# Substitutions in a minibinder against an SMc04008-like domain

A tyrosine, with a lysine one helical turn away, marked the site studied here on the target, the SMc04008-like domain-containing protein. Its ring offered a surface for packing and its hydroxyl a partner for hydrogen bonding. The binder was a helical miniprotein of 92 residues. All structures were predicted, and every outcome was computed from them rather than measured.

Target sequence: MATFDELDATTRTELEAAAFRRLLKHLDDNKDVQNIDLMILADFCRNCLSKWLVTAAEQQGTPLEMEAAREYVYGMPYSEWKAHYQGEATPAQLSALNARQAQQKAKAKNKAENKAENKE

Starting binder: SELEEELKELEADIELAEELIEEARKNGVKAVVEHSLDNFDGESEYHMDMFIRVNNAYLKHGDNVEYLVRELRKYLREVKRERRRVKRRLAQ

Co-folded model of the target and the binder:
């Protein structure tokens, strides 16, 4: 019985890539979910995934432009996504995003205070 | 370091805020709203604050360029003040 970490590196990479492609397919099947919705829920979005690809490419010295990464993640040129699927932020979305950000600021403050009190 | 990362985020937000002020003057508030959505990636809390301000300004005041530029300039002053504080801490 093998844990995921015990798989050879090539196999793990292939499985991770397949799962990532499945994630992108899932997002493509749910185009009505806006980037702001994803950000409210989990602090990432399609633009984040695009940046992660560019960052990874840079780290290995592979040329990859942001627009090419966006086209891959969105499954179409970004200009097309914007024209057909991107919505304006709603008052409810902005309120939820603001509340999430306030929560994250409070969490960071508490972590800094706990760190200062723990001298271990 | 955490201070170096914060400085990088502040610098990026300053550059974006200045870009959005210029965009508002050239192409109006709706163009700034579109730009904010195009670049919405959650990279920093300052990016998020700016996104929220831009979109709320549009929801409340529509195509009022003067209002949006005033809000972005207030934000820009706040971020620049924070940048000076971080730079001072790094110099110590």
């Amino acid at each position: 019985m093998a844990t995921f970490d015990e798989l050879d590196a090539t196999t793990r990479t292939e499985l991770e890539a397949a799962a990532f492609r499945r994630l992108l397919k899932h997002l493509d099947d749910n185009k009505d979910v806006q980037n702001i919705d994803l950000m409210i829920l989990a602090d990432f979005c399609r633009n984040c995934l695009s940046k992660w690809l560019v960052t990874a490419a840079e780290q290995q010295g592979t040329p990859l432009e942001m627009e090419a990464a966006r086209e891959y993640v969105y499954g179409m040129p970004y200009s097309e996504w914007k024209a057909h699927y991107q919505g304006e932020a709603t008052p409810a979305q902005l309120s939820a995003l603001n509340a999430r950000q306030a929560q994250q600021k409070a969490k960071a403050k508490n972590k800094a205070e706990n760190k200062a009190e723990n001298k271990e | 370091s955490e201070l170096e990362e914060e400085l990088k985020e502040l610098e990026a937000d300053i550059e974006l805020a200045e870009e959005l002020i210029e965009e508002a003057r050239k192409n109006g508030v709706k163009a700034v709203v579109e730009h904010s959505l195009d670049n919405f990636d959650g990279e920093s809390e300052y990016h998020m604050d700016m996104f929220i301000r831009v979109n709320n300004a549009y929801l409340k005041h529509g195509d009022n360029v003067e209002y949006l530029v005033r809000e972005l300039r207030k934000y820009l002053r706040e971020v620049k003040r924070e940048r000076r504080r971080v730079k001072r801490r790094l110099a110590q």

In the starting model, binder D38 on helix 2 met that tyrosine, target Y78, and its neighbour K82. In the following binder loop, F40 lay against target I36 and M39, while D41 paired with target K51. Binder helix 3 ran along the target from A89 to K105. This design was the first running best.

## Step 1: E34Q and D38M

Together, E34Q and D38M were predicted to be harmless, and the running best stood. Both helix 2 positions gave up salt bridges to target K82. The glutamine instead hydrogen-bonded to the backbone of target G87, and the methionine lay against target Y78, K82 and Q86. In the shifted pose, these contacts may have offset the lost charge pairing.

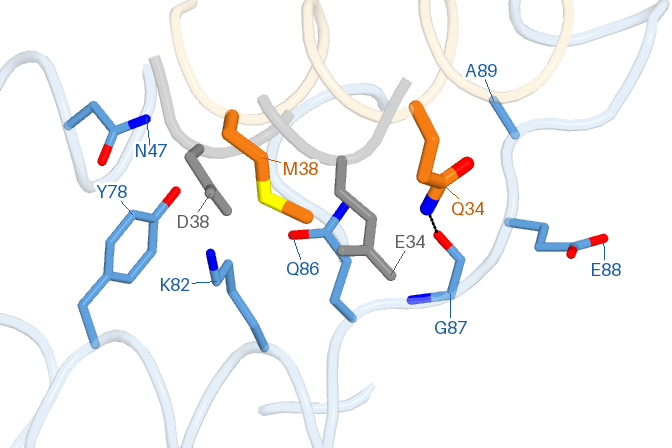
Binder D38M and E34Q are shown with target Y78, K82, Q86 and G87, with old side chains gray, new ones orange and target residues blue. Each close-up shows one of several predicted models, with close polar atoms joined by dashes; the text counts only contacts that most of the models share.

## Step 2: D38N and L59Y

The variant carrying D38N and L59Y ranked far lower and was dropped. The aspartate had paired with target K82, and the leucine on helix 3 had rested on target P91 and L94. Asparagine removed a charge and tyrosine added bulk, but the variant could not be placed reliably on the target, so its contacts offered no way to divide the blame.

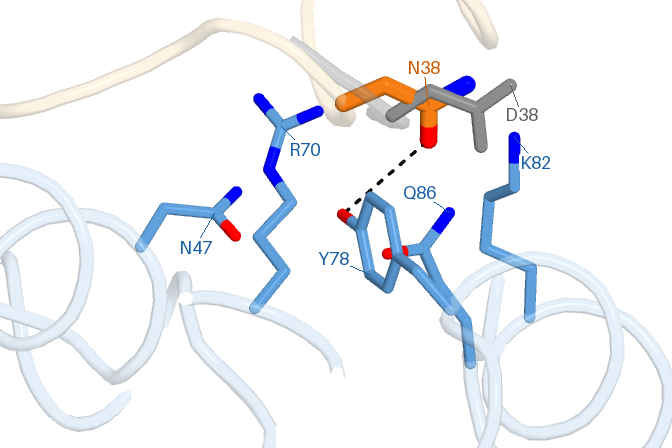
Binder D38N is shown with target N47, R70, Y78 and K82.

## Step 3: E45R

E45R was predicted to be tolerated, without displacing the running best. The glutamate on helix 3 had leaned on target K105, whereas the arginine only grazed target Q101 and A108. Binder E43 also lost its salt bridge to target K51. That a charge reversal mattered so little suggested a peripheral position.

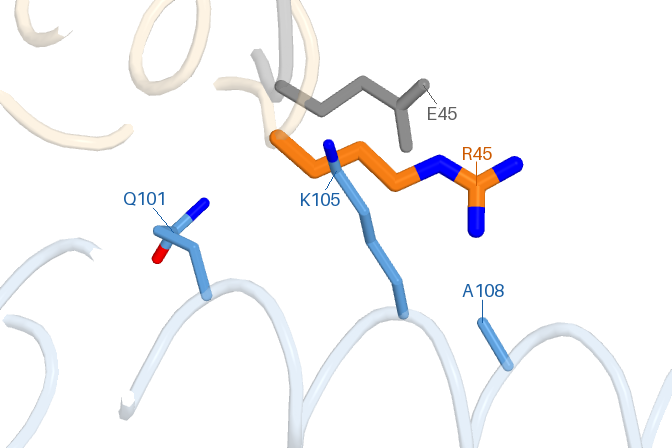
Binder E45R appears with target Q101, K105 and A108.

## Step 4: D38Y

D38Y ranked level with the running best and was not kept. The salt bridge from helix 2 to target K82 disappeared, but the tyrosine hydrogen-bonded to target E67 and R70 and lay against R70 and Y78 as the pose shifted. In this background the negative charge was apparently replaceable by a side chain that found other partners.

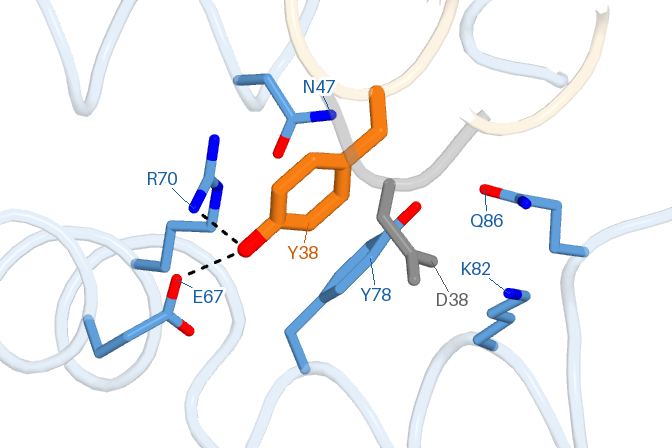
Binder D38Y is drawn with target E67, R70, Y78 and K82.

## Step 5: N56G

N56G was predicted to be severely damaging and was discarded. The asparagine had only brushed target L94, and the variant had no dependable pose, so contacts did not explain the loss. Glycine makes a backbone more flexible and forms helices poorly, and it may have unsettled helix 3, which carried much of the binding surface.

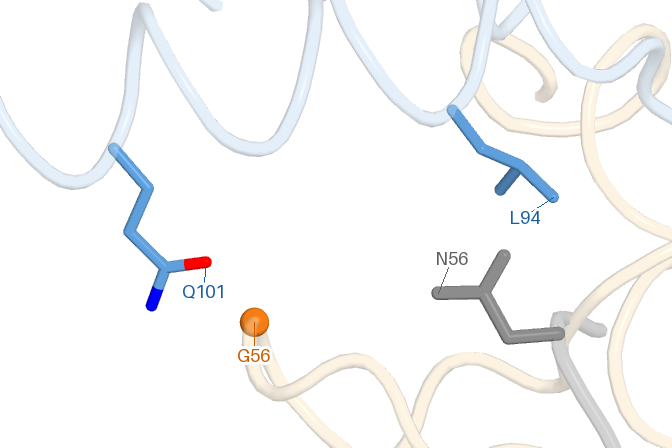
Binder N56G, laid onto the earlier design's pose, is shown with target L94 and Q101.

## Step 6: N55Y

N55Y was predicted to be harmless, leaving the running best in place. The asparagine on helix 3 had touched target A89 and L94, while the tyrosine kept only A89. The binder shifted, moving its F40 from target N35 and I36 toward D43 and C48, so the larger ring may have been accommodated by repositioning.

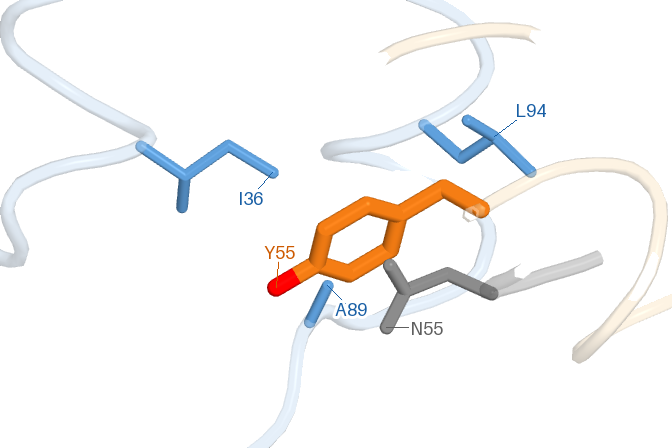
Binder N55Y appears with target I36, A89 and L94.

## Step 7: E34Q and D41T

The combination of E34Q and D41T was predicted to be helpful and became the running best. On helix 2, position 34 exchanged its salt bridge to target K82 for glancing contact with target Q86, G87 and A89. In the loop, threonine stayed against target K51 but lost the aspartate's charge pairing and its contact with target N47.

The pose shifted, bringing binder K30, V33 and L37 onto target E88, L94 and I36, respectively. The benefit may have come from this reseating of helix 2, since the substituted residues themselves lost contacts. Neither substitution was tested alone, so neither could take the credit.

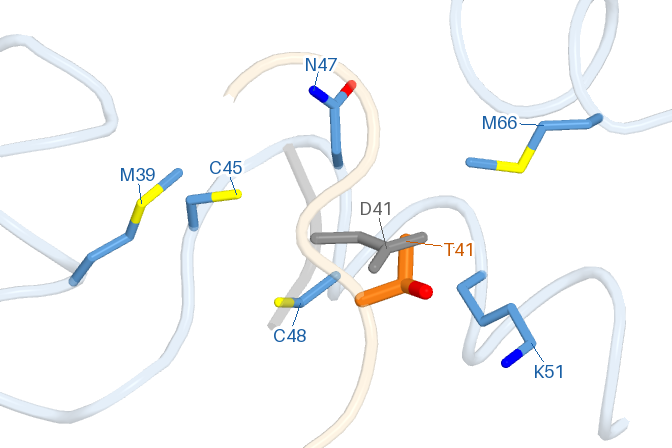
Binder D41T is shown with target M39, N47, C48 and K51.

## Step 8: D63N

With D63N the ranking stayed about the same, and the substitution was not retained. Neither side chain at this loop position made lasting contact with the target. A hydrogen bond appeared elsewhere, between binder E43 and target W52, without evident benefit.

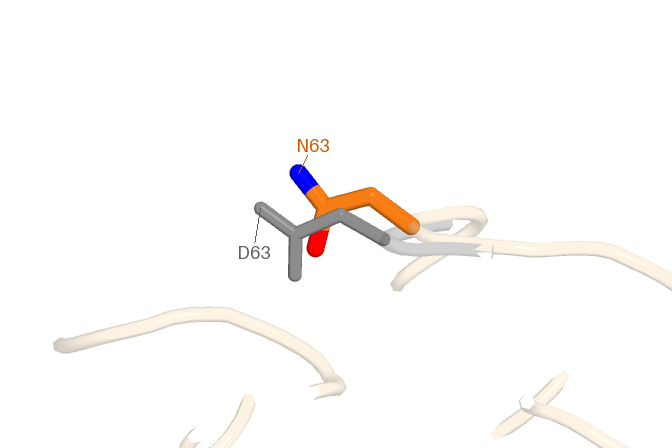
Binder D63N is shown with no target residue close enough to draw.

## Step 9: M48I

M48I ranked lower than the running best and was set aside. The methionine on helix 3 had reached target Q101, Q104 and K105, whereas isoleucine met target M39, L97 and Q101. The pose moved, and binder K30 and V33 lost their hold on target E88 and L94. The shorter, branched side chain may have favored a seating that suited helix 2 less well.

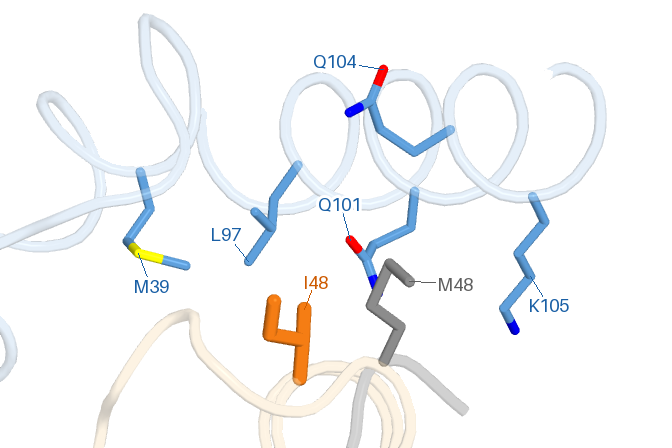
Binder M48I is drawn with target M39, L97, Q101, Q104 and K105.

## Step 10: D38L and D49Y

D38L with D49Y was predicted to be very harmful and was not carried forward. The aspartates, on helices 2 and 3, had formed salt bridges to target K82 and K105, respectively. Their replacements still touched those lysines but could not balance their charge, and binder F40 lost contact with target D43 and C48. Losing charge pairing in both places was a plausible cause, though the separate effects were unknown.

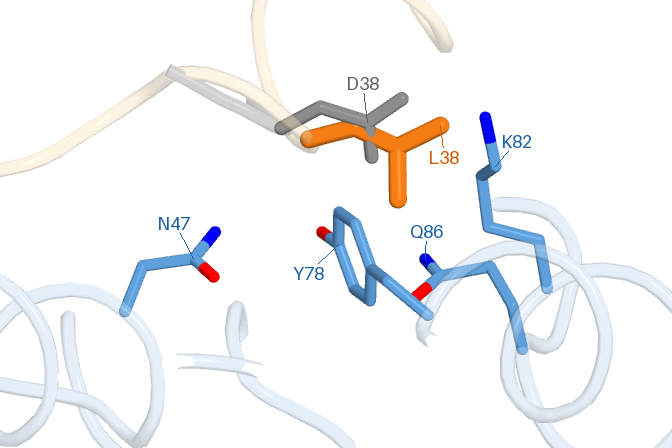
Binder D38L appears with target N47, Y78, K82 and Q86.

## Step 11: F40Y and L59T

The pair F40Y and L59T was predicted to be damaging, so the running best stood. In the loop, tyrosine stayed on target M39 and C48, lost D43 and hydrogen-bonded to Q101. On helix 3, threonine kept target P91 and L94 but no longer reached S95. Both substitutions put a hydroxyl near nonpolar surface, and either could have been costly.

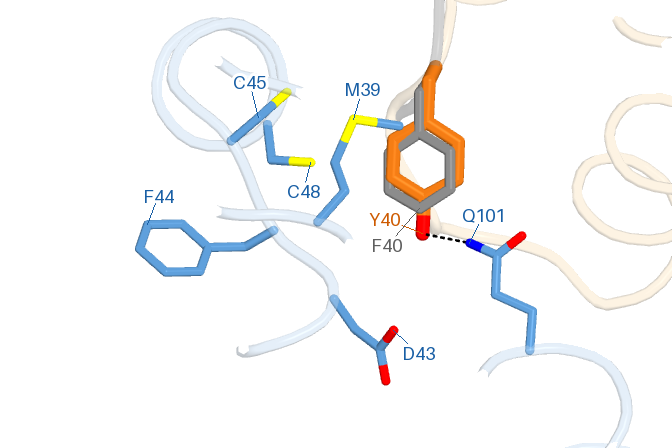
Binder F40Y is shown with target M39, D43, C48 and Q101.

## Step 12: N55I

N55I was predicted to be tolerated but was not adopted. In the running best, this helix 3 asparagine lay against target L94 and N98 and hydrogen-bonded to the latter. Isoleucine lost the bond, kept both neighbours and added target L97, apparently an even trade of polar contact for hydrophobic packing.

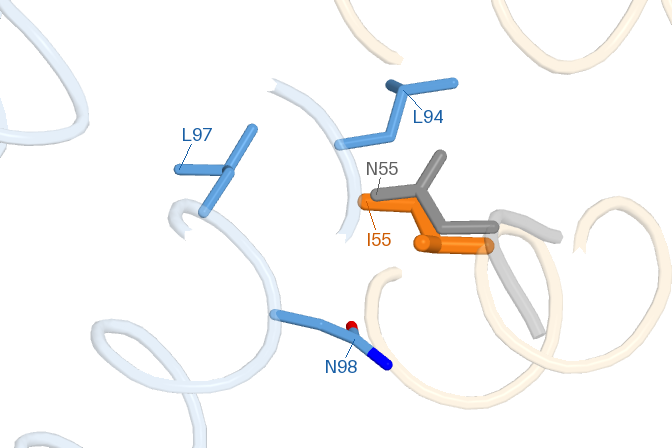
Binder N55I is drawn with target L94, L97 and N98.

## Step 13: N55H

N55H ranked lower and was dropped. Histidine kept the contact with target L94 but lost N98, and as the pose shifted, helix 2 gave up packing against target I36, E88 and L94. Unlike isoleucine, the rigid polar ring seemed to offer nothing locally in return for the missing hydrogen bond.

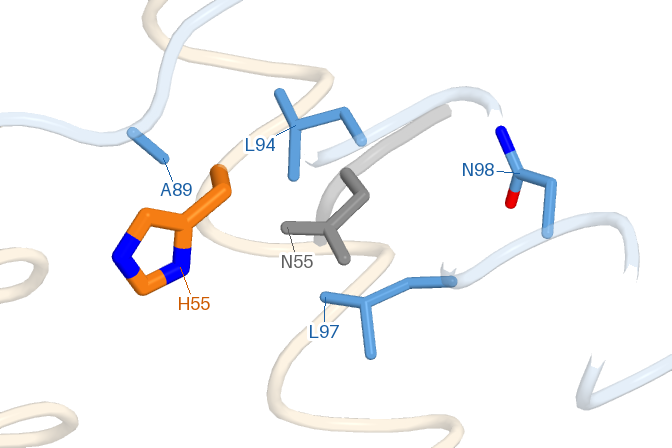
Binder N55H appears with target A89, L94, L97 and N98.

## Step 14: F51M

F51M was predicted to be advantageous and joined E34Q and D41T in the running best. The phenylalanine on helix 3, well packed in the starting pose, by now only skimmed target N98. Methionine settled against target L97, probably because a flexible chain could reach a surface that the rigid ring missed. Binder E43 also gained contact with target K51, although some packing was lost elsewhere, including that of binder L37 on target M39.

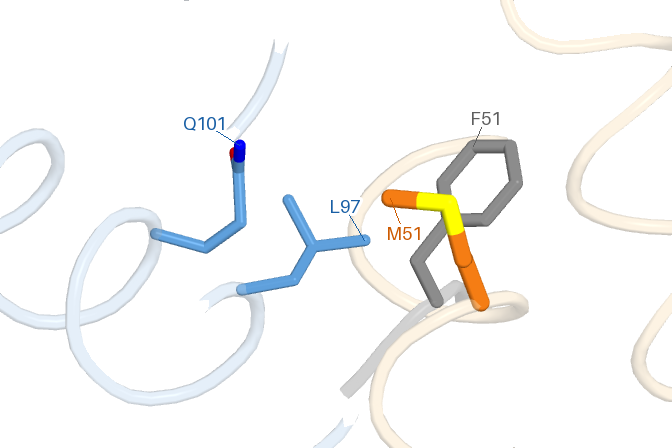
Binder F51M is shown with target L97 and Q101.

## Step 15: G42W and N55Y

With G42W and N55Y, the design ranked far lower and was discarded. The loop glycine had scarcely met target C48, while tryptophan reached target D43 and Q104. The tyrosine on helix 3 covered target L94, L97 and N98 without the asparagine's hydrogen bond, and binder M51 lost target L97. Crowding or reduced loop flexibility could have been responsible. N55Y had been tolerated in step 6, but in a different background, so the blame could not be fixed on G42W.

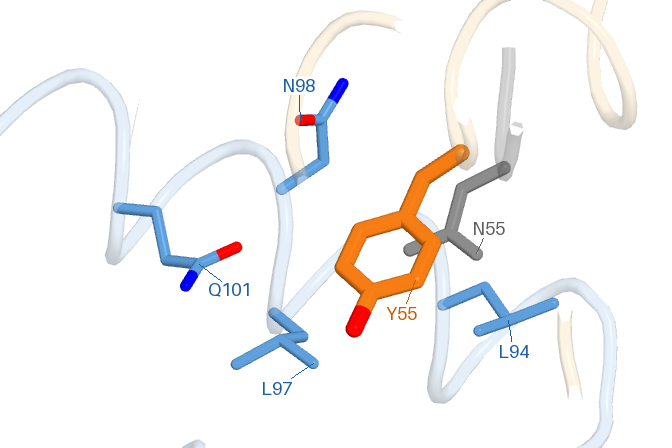
Binder N55Y is drawn with target L94, L97, N98 and Q101.

## Step 16: D63N

D63N, now made alongside M51, was predicted to be harmless, and the running best was unchanged. As before, this loop position had no persistent target contact as either acid or amide, so its charge appeared to matter little.

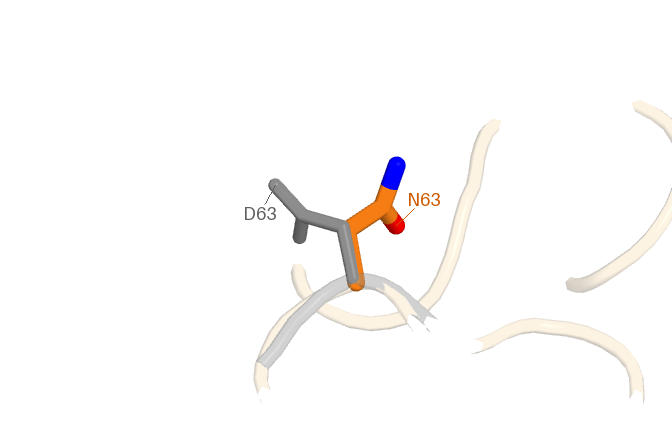
Binder D63N appears alone, with no target residue near enough to be drawn.

## Step 17: K8A

K8A ranked about equal to the running best and was not kept. The lysine on helix 1 had formed a salt bridge with target E58, and alanine made no lasting contact. Salt bridges can contribute little when water solvates the separated charges well, which may have been the case here.

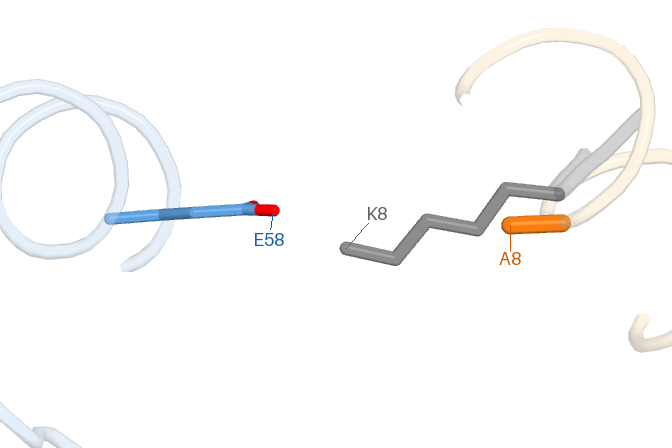
Binder K8A is shown with target E58.

## Step 18: L59Q

L59Q was predicted to be highly damaging, and the leucine stayed. From helix 3 it had covered target P91, L94 and S95, whereas glutamine only hydrogen-bonded to S95. A polar bond was apparently a poor exchange for burying the proline and leucine surface. This agreed with the lower ranks of the paired variants containing L59Y and L59T.

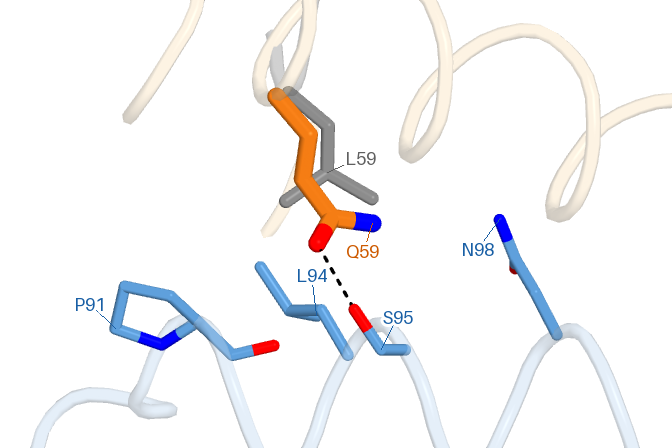
Binder L59Q appears with target P91, L94, S95 and N98.

## Step 19: D38T and I52Q

D38T together with I52Q was predicted to be harmful and was not retained. On helix 2, threonine preserved the backbone hydrogen bonds to target N47 and R70 but lost the aspartate's bonds to target Y78 and Q86 and its salt bridge to K82. On helix 3, glutamine kept the isoleucine's contacts with target N98 and Q101 and added hydrogen bonds to N98 and K105. The thinner network at position 38 may have been the cost, though a polar residue at 52 could also have contributed.

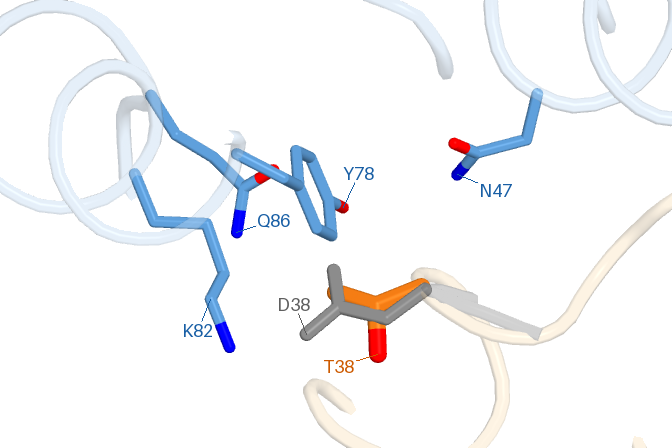
Binder D38T is drawn with target N47, Y78, K82 and Q86.

## The design with E34Q, D41T and F51M

The overall best came from step 14 and carried E34Q, D41T and F51M. It ranked far higher than the start, and its interface was predicted with confidence.

Final binder: SELEEELKELEADIELAEELIEEARKNGVKAVVQHSLDNFTGESEYHMDMMIRVNNAYLKHGDNVEYLVRELRKYLREVKRERRRVKRRLAQ

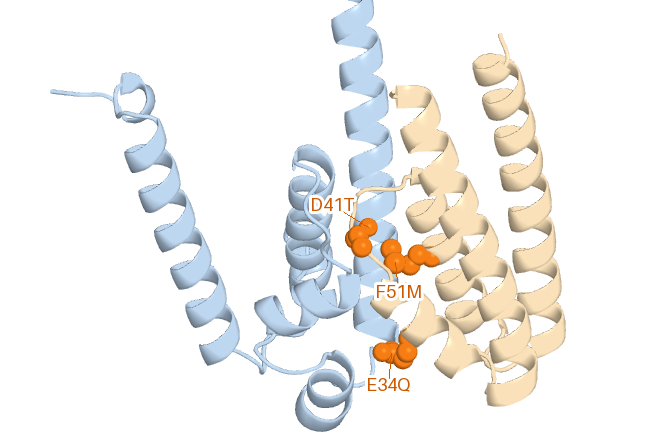
The whole final complex is shown with the target pale blue, the binder pale orange and the side chains that differ from the start as orange spheres.

## What the predictions favored

The predictions favored a largely hydrophobic face on binder helix 3, laid along target P91, L94 and L97. Single substitutions supported leucine at binder position 59 and flexible methionines at 48 and 51. Binder I52 lay against target N98 and Q101, and position 55 accepted either a hydrogen-bonding asparagine or a well-packed isoleucine.

On helix 2 and the following loop, the favored design combined neutral Q34 and T41, with V33, L37 and F40 covering target L94, I36 and M39, respectively. Binder D38 engaged target Y78, K82 and Q86, and binder D49 paired with target K105. Keeping these aspartates looked prudent, although the evidence came from paired substitutions and the starting design tolerated tyrosine at 38. Charges at binder positions 8, 45 and 63 mattered little where tested.

The clearest things to avoid in the binder were glycine at 56 and glutamine at 59, followed by isoleucine at 48 and histidine at 55. Large aromatic residues at 42 and 55 together also ranked far lower, as did leucine at 38 combined with tyrosine at 49.